# Mutating a nanobody against a cytochrome b5 heme-binding domain

The target was a cytochrome b5 heme-binding domain-containing protein from placental mammals. Its site combined helices and loops, with both nonpolar and charged side chains.

Target sequence: MLHMGRAVELILDQEEDQPIYMAVKGVVFDVTSGKEFYGRGAPYNALTGKDSTRGVAKMSLDPADLTHDTTGLTAEELESLDDVFTKVYKAKYPIVGYTARRILNEDGSPNLDFKPEDQPHFDIKDEF

The binder was a 123-residue nanobody, numbered here sequentially rather than by an antibody scheme.

Starting sequence: QVQLQESGGGLVQPGGSLRLSCAASGFTLSTKRMSWVRQAPGEGREWVSDIGSGDGRTFYADSVKGRFTIARDNVKNTLYLLMDSLKSDDTAVYYCARLDRFDTDEDERVKHWGQGTQVTVSS

Predicted complex (target, then binder):
Amino acid sequence: MLHMGRAVELILDQEEDQPIYMAVKGVVFDVTSGKEFYGRGAPYNALTGKDSTRGVAKMSLDPADLTHDTTGLTAEELESLDDVFTKVYKAKYPIVGYTARRILNEDGSPNLDFKPEDQPHFDIKDEF
Amino acid sequence: QVQLQESGGGLVQPGGSLRLSCAASGFTLSTKRMSWVRQAPGEGREWVSDIGSGDGRTFYADSVKGRFTIARDNVKNTLYLLMDSLKSDDTAVYYCARLDRFDTDEDERVKHWGQGTQVTVSS
Repeated sequence: MLHMGRAVELILDQEEDQPIYMAVKGVVFDVTSGKEFYGRGAPYNALTGKDSTRGVAKMSLDPADLTHDTTGLTAEELESLDDVFTKVYKAKYPIVGYTARRILNEDGSPNLDFKPEDQPHFDIKDEF
Repeated sequence: QVQLQESGGGLVQPGGSLRLSCAASGFTLSTKRMSWVRQAPGEGREWVSDIGSGDGRTFYADSVKGRFTIARDNVKNTLYLLMDSLKSDDTAVYYCARLDRFDTDEDERVKHWGQGTQVTVSS
């Protein structure tokens, strides 16, 4: 039976001891193991606490690019996004959930086209 | 087309200072995130410092904070690493690198490396 996954509320986190989350393509990753790059004061910190799909696709930390919105991205940027999503985020960081935008329609009903991501080397259990 | 050439390495005494240079060609240095990465003999590559595109915000590994400074000269299209208070643990080949994606593995986040410059801190 296919489980729809769970929504994870993203928060900005300035405290050193808490897990570090970020979303790419609506998938929420626990990037805590990459704290040297994602932690407070670190080079990639601006990507955390939000869906940073656009910034990942563009290799950009500009505030305007720290969003899920992929409107106007070139074919090369979209290819880079898919490559990084698969080879970096899915390969290195456990999925802890999904953004509401990925699992819900705008009216709050379940998105029937939603498919969970496969991560065979991480043990993530869905809730009943 | 993209070329990165490091220079300025050498033998230096503990507590000494050194400036590494990285001449870039084939792209405008300020449009890319740039990094210094080092590799000691028999070890993996270790991130040292990043400088961001545009505003040039800088970041440092804990092992070098307060001792090293990354900088760039956009007129000369050259990246620098100013190293102060050098220690024997700083002995390594230092590479200038252009960052092409968000990754923490240096072999994967960098597609364009320089040839490296040797820094040796004698102790």

All structures were computer-generated, and the effects on binding were predicted from them rather than measured. Each design was compared with the parent sequence, meaning the best design up to that point.

## D105N

With D105N included, the binder was predicted to track the parent sequence closely. Asp105, in the binder's third complementarity-determining region (CDR3), only grazed target Lys92, and asparagine did the same. The negative charge apparently contributed little, and the mutation was not kept.

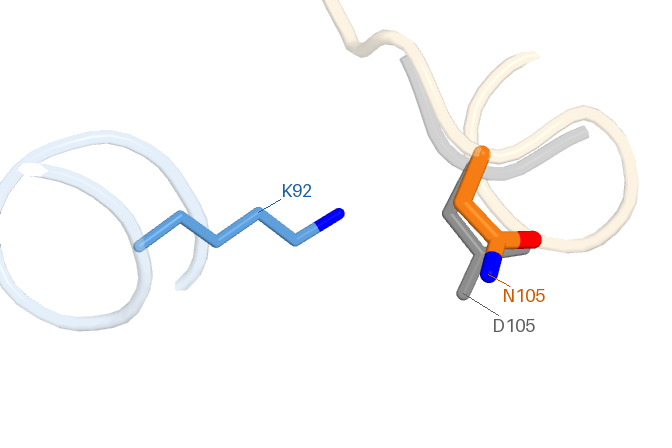
D105N is shown beside target Lys92, with the old side chain gray, the new one orange and the target residue blue. In every panel, a dashed line is a polar contact in that particular model; the text counts only contacts that most of the models share.

## R101Y

Should R101Y be adopted, the target was expected to be held more weakly. In CDR3, Arg101 formed a salt bridge with target Asp83 and lay against Val84 and Val88. Tyrosine cannot supply that charge pair, a plausible cost, although the variant could not be placed reliably. Arg101 stayed.

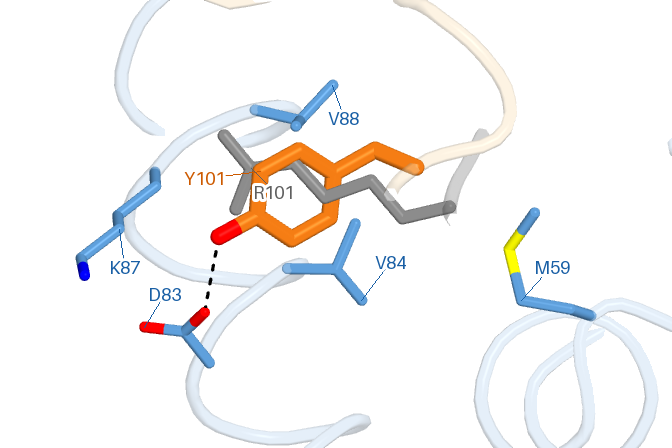
R101Y is shown with target Met59, Asp83, Val84, Lys87 and Val88.

## R109L

When R109L was modeled, the complex was destabilized. Arg109 of CDR3 had made a hydrogen bond to target Tyr44, which a leucine side chain cannot form. That loss may explain the result, but no dependable structure emerged to confirm it. Arginine was retained.

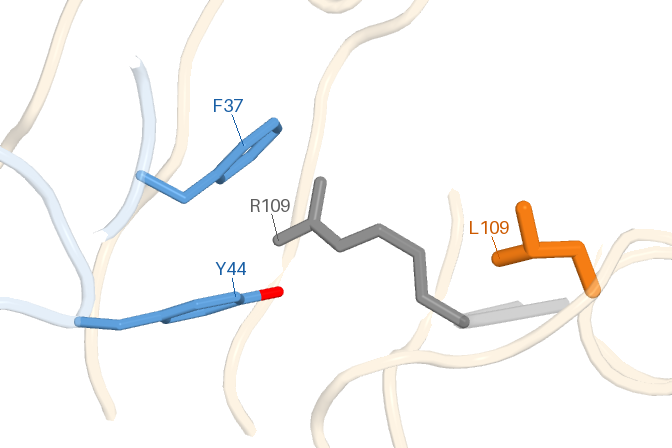
The R109L variant is laid onto the earlier pose, beside target Phe37 and Tyr44.

## L99V

The thing to know about L99V was that it greatly strengthened the predicted interaction. Leu99 of CDR3 had brushed target Met59, while valine lightly touched both Met59 and Tyr44. Elsewhere, binder Asp50 gained packing against target Pro43, and binder Arg101 lost its contact with target Val84.

These small shifts did not explain so large a gain. The shorter, beta-branched valine may have helped set the shape of the loop. This design became the parent sequence.

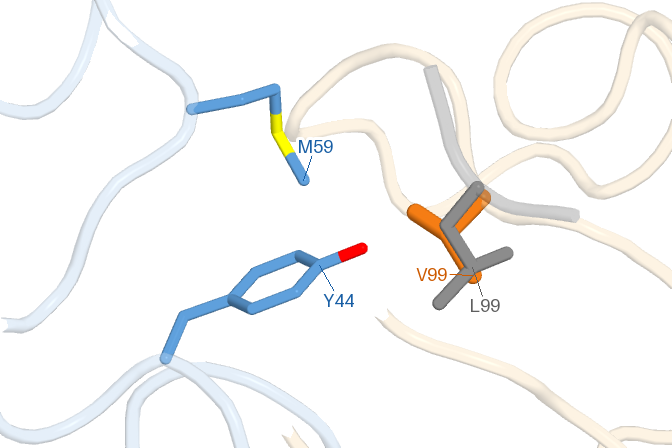
L99V is shown with target Tyr44 and Met59.

## E106R

After E106R, the computed affinity was lower. Glu106 of CDR3 had skimmed target Phe37, whereas arginine formed a salt bridge with target Glu36. The contacts did not account for the decline, showing that a new salt bridge need not improve a design. The parent sequence was unchanged.

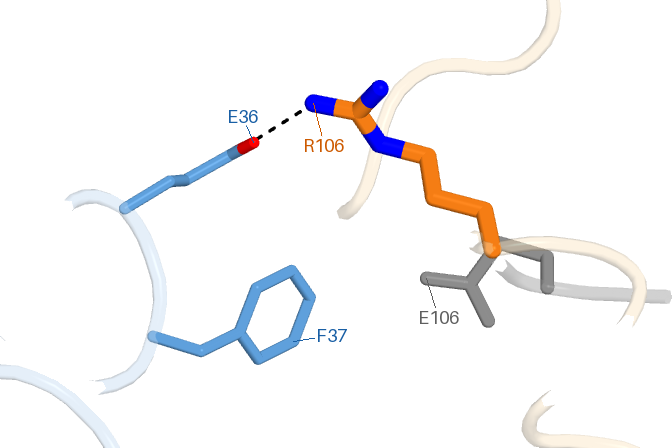
E106R is shown with target Glu36 and Phe37.

## R33F and E106R

The model suggested that R33F and E106R together enhanced recognition of the target. In CDR1, Arg33 had made only glancing contact with target Pro43, Tyr44, Met59 and Leu61, while phenylalanine settled against Pro43, Met59 and Leu61. Binder Arg106 paired with target Glu36 and rested on Phe37. Binder Arg101 and Phe102 gained contacts with target Val84 and Ser60, respectively, while binder Trp47 and Asp50 lost their packing.

Because E106R alone had been unfavorable, R33F probably drove the gain, an aromatic ring suiting this nonpolar patch better than a charge. Both mutations were carried forward.

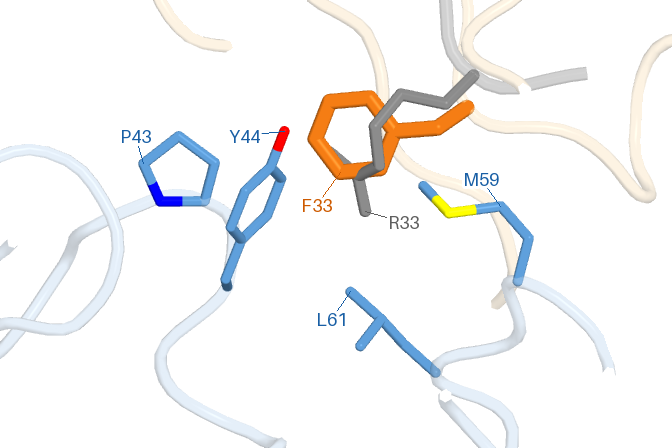
R33F is shown with target Pro43, Tyr44, Met59 and Leu61.

## R57Y and F59W

As long as R57Y and F59W were included, the binder was predicted to fall far short of the parent sequence. In CDR2, Arg57 had scarcely reached target Gly41 and Ala42, whereas Tyr57 lay against Pro43 and Leu61. Binder Phe59 had covered target Ala42 and Pro43, but Trp59 kept only Pro43. Two bulky rings may have crowded this loop, though neither mutation was tested alone. Both were dropped.

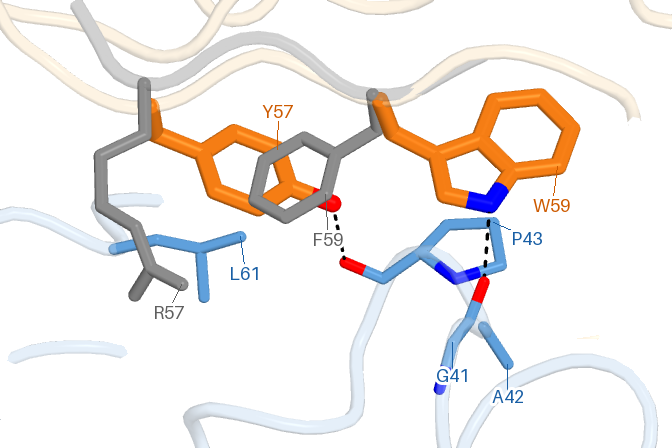
R57Y and F59W are shown near target Gly41, Ala42, Pro43 and Leu61, with the old binder laid onto the new pose.

## F102Y

Were F102Y adopted, the modeled hold on the target would be weaker. Phe102 of CDR3 sat among target Tyr44, Leu47, Val56, Met59, Ser60 and Leu61. Tyrosine kept most of that packing and hydrogen-bonded to the Ser60 backbone, while binder Arg101 gained contact with target Val88. Burying a hydroxyl in this largely hydrophobic pocket probably cost more than the bond repaid. Phe102 remained.

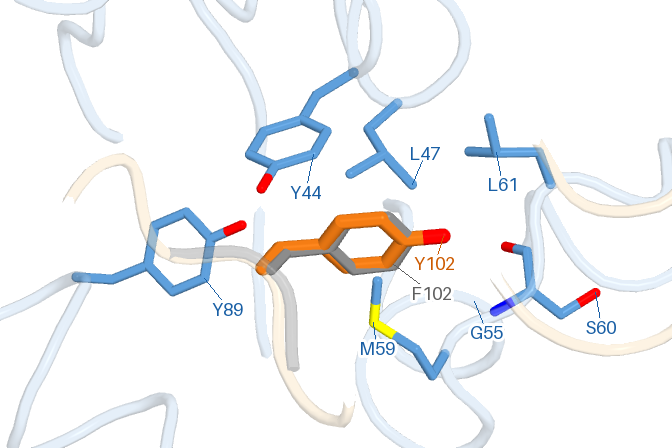
F102Y is shown among target Tyr44, Leu47, Gly55, Met59, Ser60, Leu61 and Tyr89.

## F102E and D103V

When F102E and D103V were modeled, the complex was severely destabilized, and its geometry was uncertain. F102E put a charge in place of the pocket-filling ring. Binder Asp103 had made a backbone hydrogen bond to target Tyr44, packed against Val88 and formed a salt bridge with Lys92, the last of which valine cannot reproduce. Either mutation could have been costly, and neither was kept.

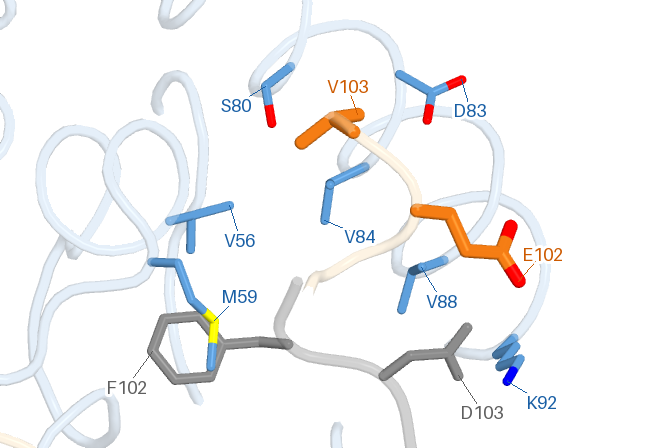
The F102E and D103V variant is laid onto the earlier pose, near target residues including Val56, Met59, Val88 and Lys92.

## R106H

The main point about R106H was that it weakened the predicted interaction. Histidine preserved the packing against target Phe37 but lost the salt bridge with Glu36. Being shorter and mostly neutral, it was presumably a poorer partner for that carboxylate than arginine, which stayed.

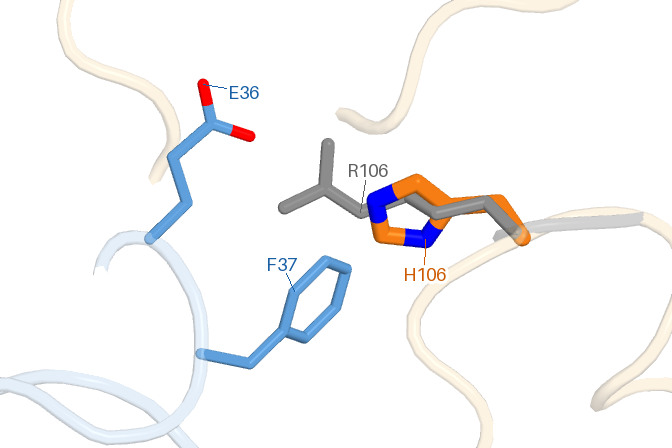
R106H is shown with target Glu36 and Phe37.

## D100F and F102L

After D100F and F102L, the computed affinity was far lower. Asp100 of CDR3 had only brushed target Met59, whereas Phe102 had occupied the hydrophobic pocket. Leucine may have underfilled that pocket, or the new ring may have distorted the loop. With no reliable structure and neither mutation tested alone, the cause remained open. Both were discarded.

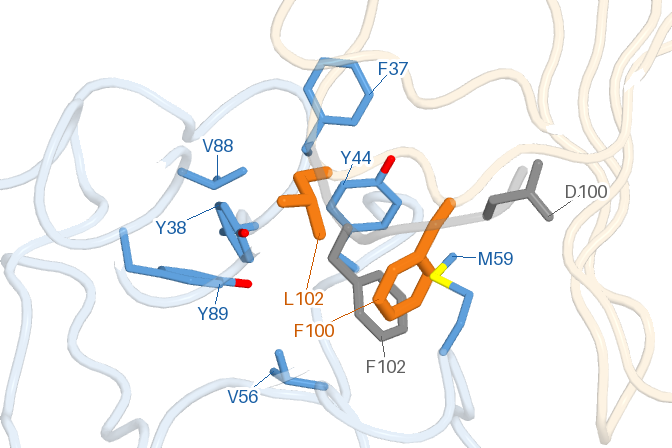
The D100F and F102L variant is laid onto the earlier pose, near target residues including Phe37, Tyr44, Val56 and Met59.

## T104P

The model suggested that T104P made little difference to recognition. Like Thr104 of CDR3, proline rested on target Phe37. It also reached target Lys92, and binder Arg101 gained contact with target Val88. The loop evidently tolerated the rigid ring, but the added contacts brought no clear benefit, and threonine was retained.

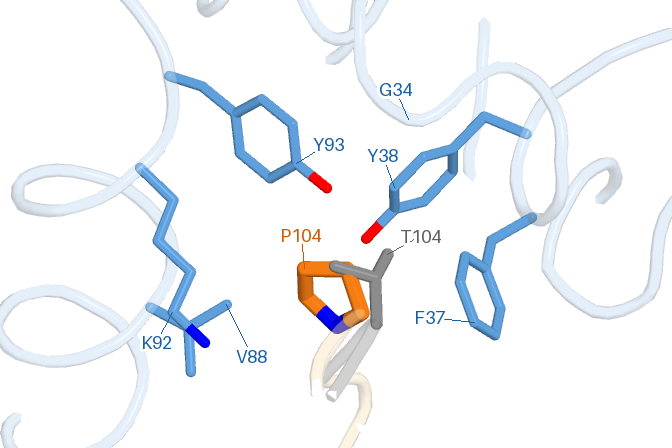
T104P is shown with target residues including Phe37, Tyr38, Val88 and Lys92.

## R106Y

With R106Y included, the binder was predicted to underperform the parent sequence by a wide margin. Tyrosine kept contact with target Phe37 but gave up the salt bridge to Glu36, and binder Phe102 lost target Ser60. New packing of binder Trp47 on target Pro43 and binder Arg109 on target Phe37 did not compensate. As with histidine, a ring seemed a poor substitute for a flexible, charged side chain. Arg106 stayed.

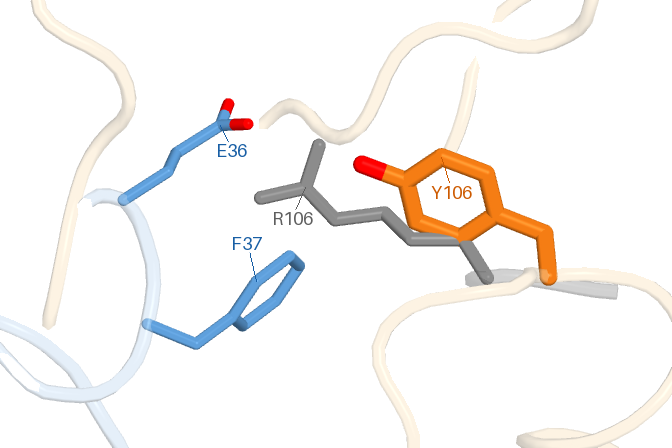
R106Y is shown with target Glu36 and Phe37.

## D50P

Should D50P be adopted, the target was expected to be held far more weakly. Asp50 of CDR2 had grazed target Pro43, and proline made no lasting contact. Farther away, binder Phe102 lost target Ser60, and binder Arg106 lost its salt bridge to target Glu36. Proline restricts the backbone and lacks an amide hydrogen, so it may have disturbed the structure supporting the binding loops. It was not kept.

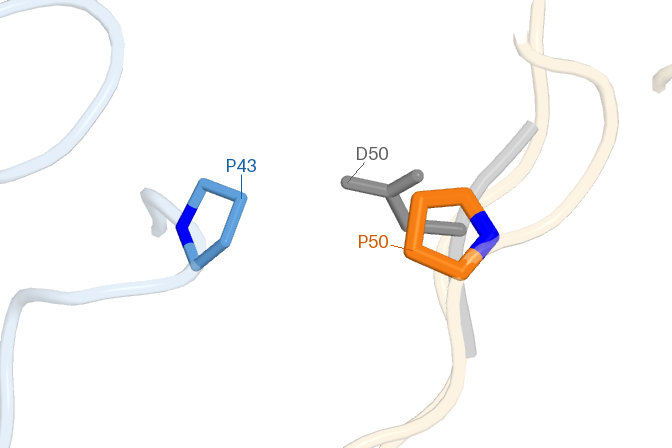
D50P is shown with target Pro43.

## G52I

When G52I was modeled, the complex was stabilized. Gly52 of CDR2 had made no persistent contact, whereas isoleucine nestled against target Pro43 and Leu61, although binder Phe33 lost its own contact with Leu61. The branched side chain probably filled a gap over this nonpolar surface. The mutation was kept.

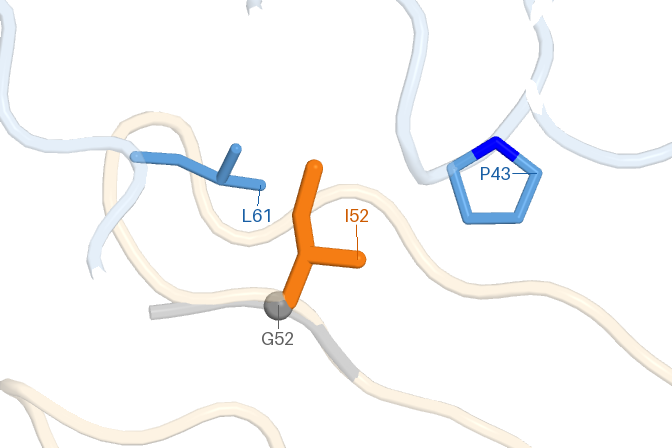
G52I is shown with target Pro43 and Leu61.

## R33F, G52I, L99V and E106R together

The best design carried these four mutations. It was predicted to bind far better than the starting nanobody, and its interface was modeled with confidence.

Final sequence: QVQLQESGGGLVQPGGSLRLSCAASGFTLSTKFMSWVRQAPGEGREWVSDIISGDGRTFYADSVKGRFTIARDNVKNTLYLLMDSLKSDDTAVYYCARVDRFDTDRDERVKHWGQGTQVTVSS

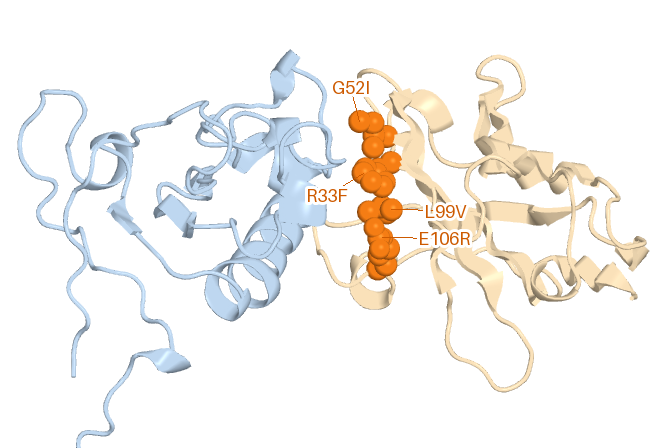
The final complex is shown with the target pale blue, the binder pale orange and the side chains that differ from the start as orange spheres.

The predictions favored a hydrophobic center. Binder Phe102 occupied the pocket formed by target Tyr44, Leu47, Val56, Met59 and Leu61, while binder Phe33, Ile52 and Phe59 gathered around target Pro43. At binder position 99, beside target Met59, compact valine was much preferred to leucine.

Around that center, the favored design paired binder Arg101 with target Asp83, binder Asp103 with target Lys92, and binder Arg109 with target Tyr44. Binder Arg106, facing target Glu36, surpassed histidine and tyrosine, although glutamate had done better alongside Arg33 and was never tested with Phe33.

The predictions argued against adding a hydroxyl to binder Phe102, exchanging Arg101 or Arg109 for the uncharged residues tried, and placing proline at position 50. They also disfavored the paired large rings at positions 57 and 59, and both double mutations that removed Phe102.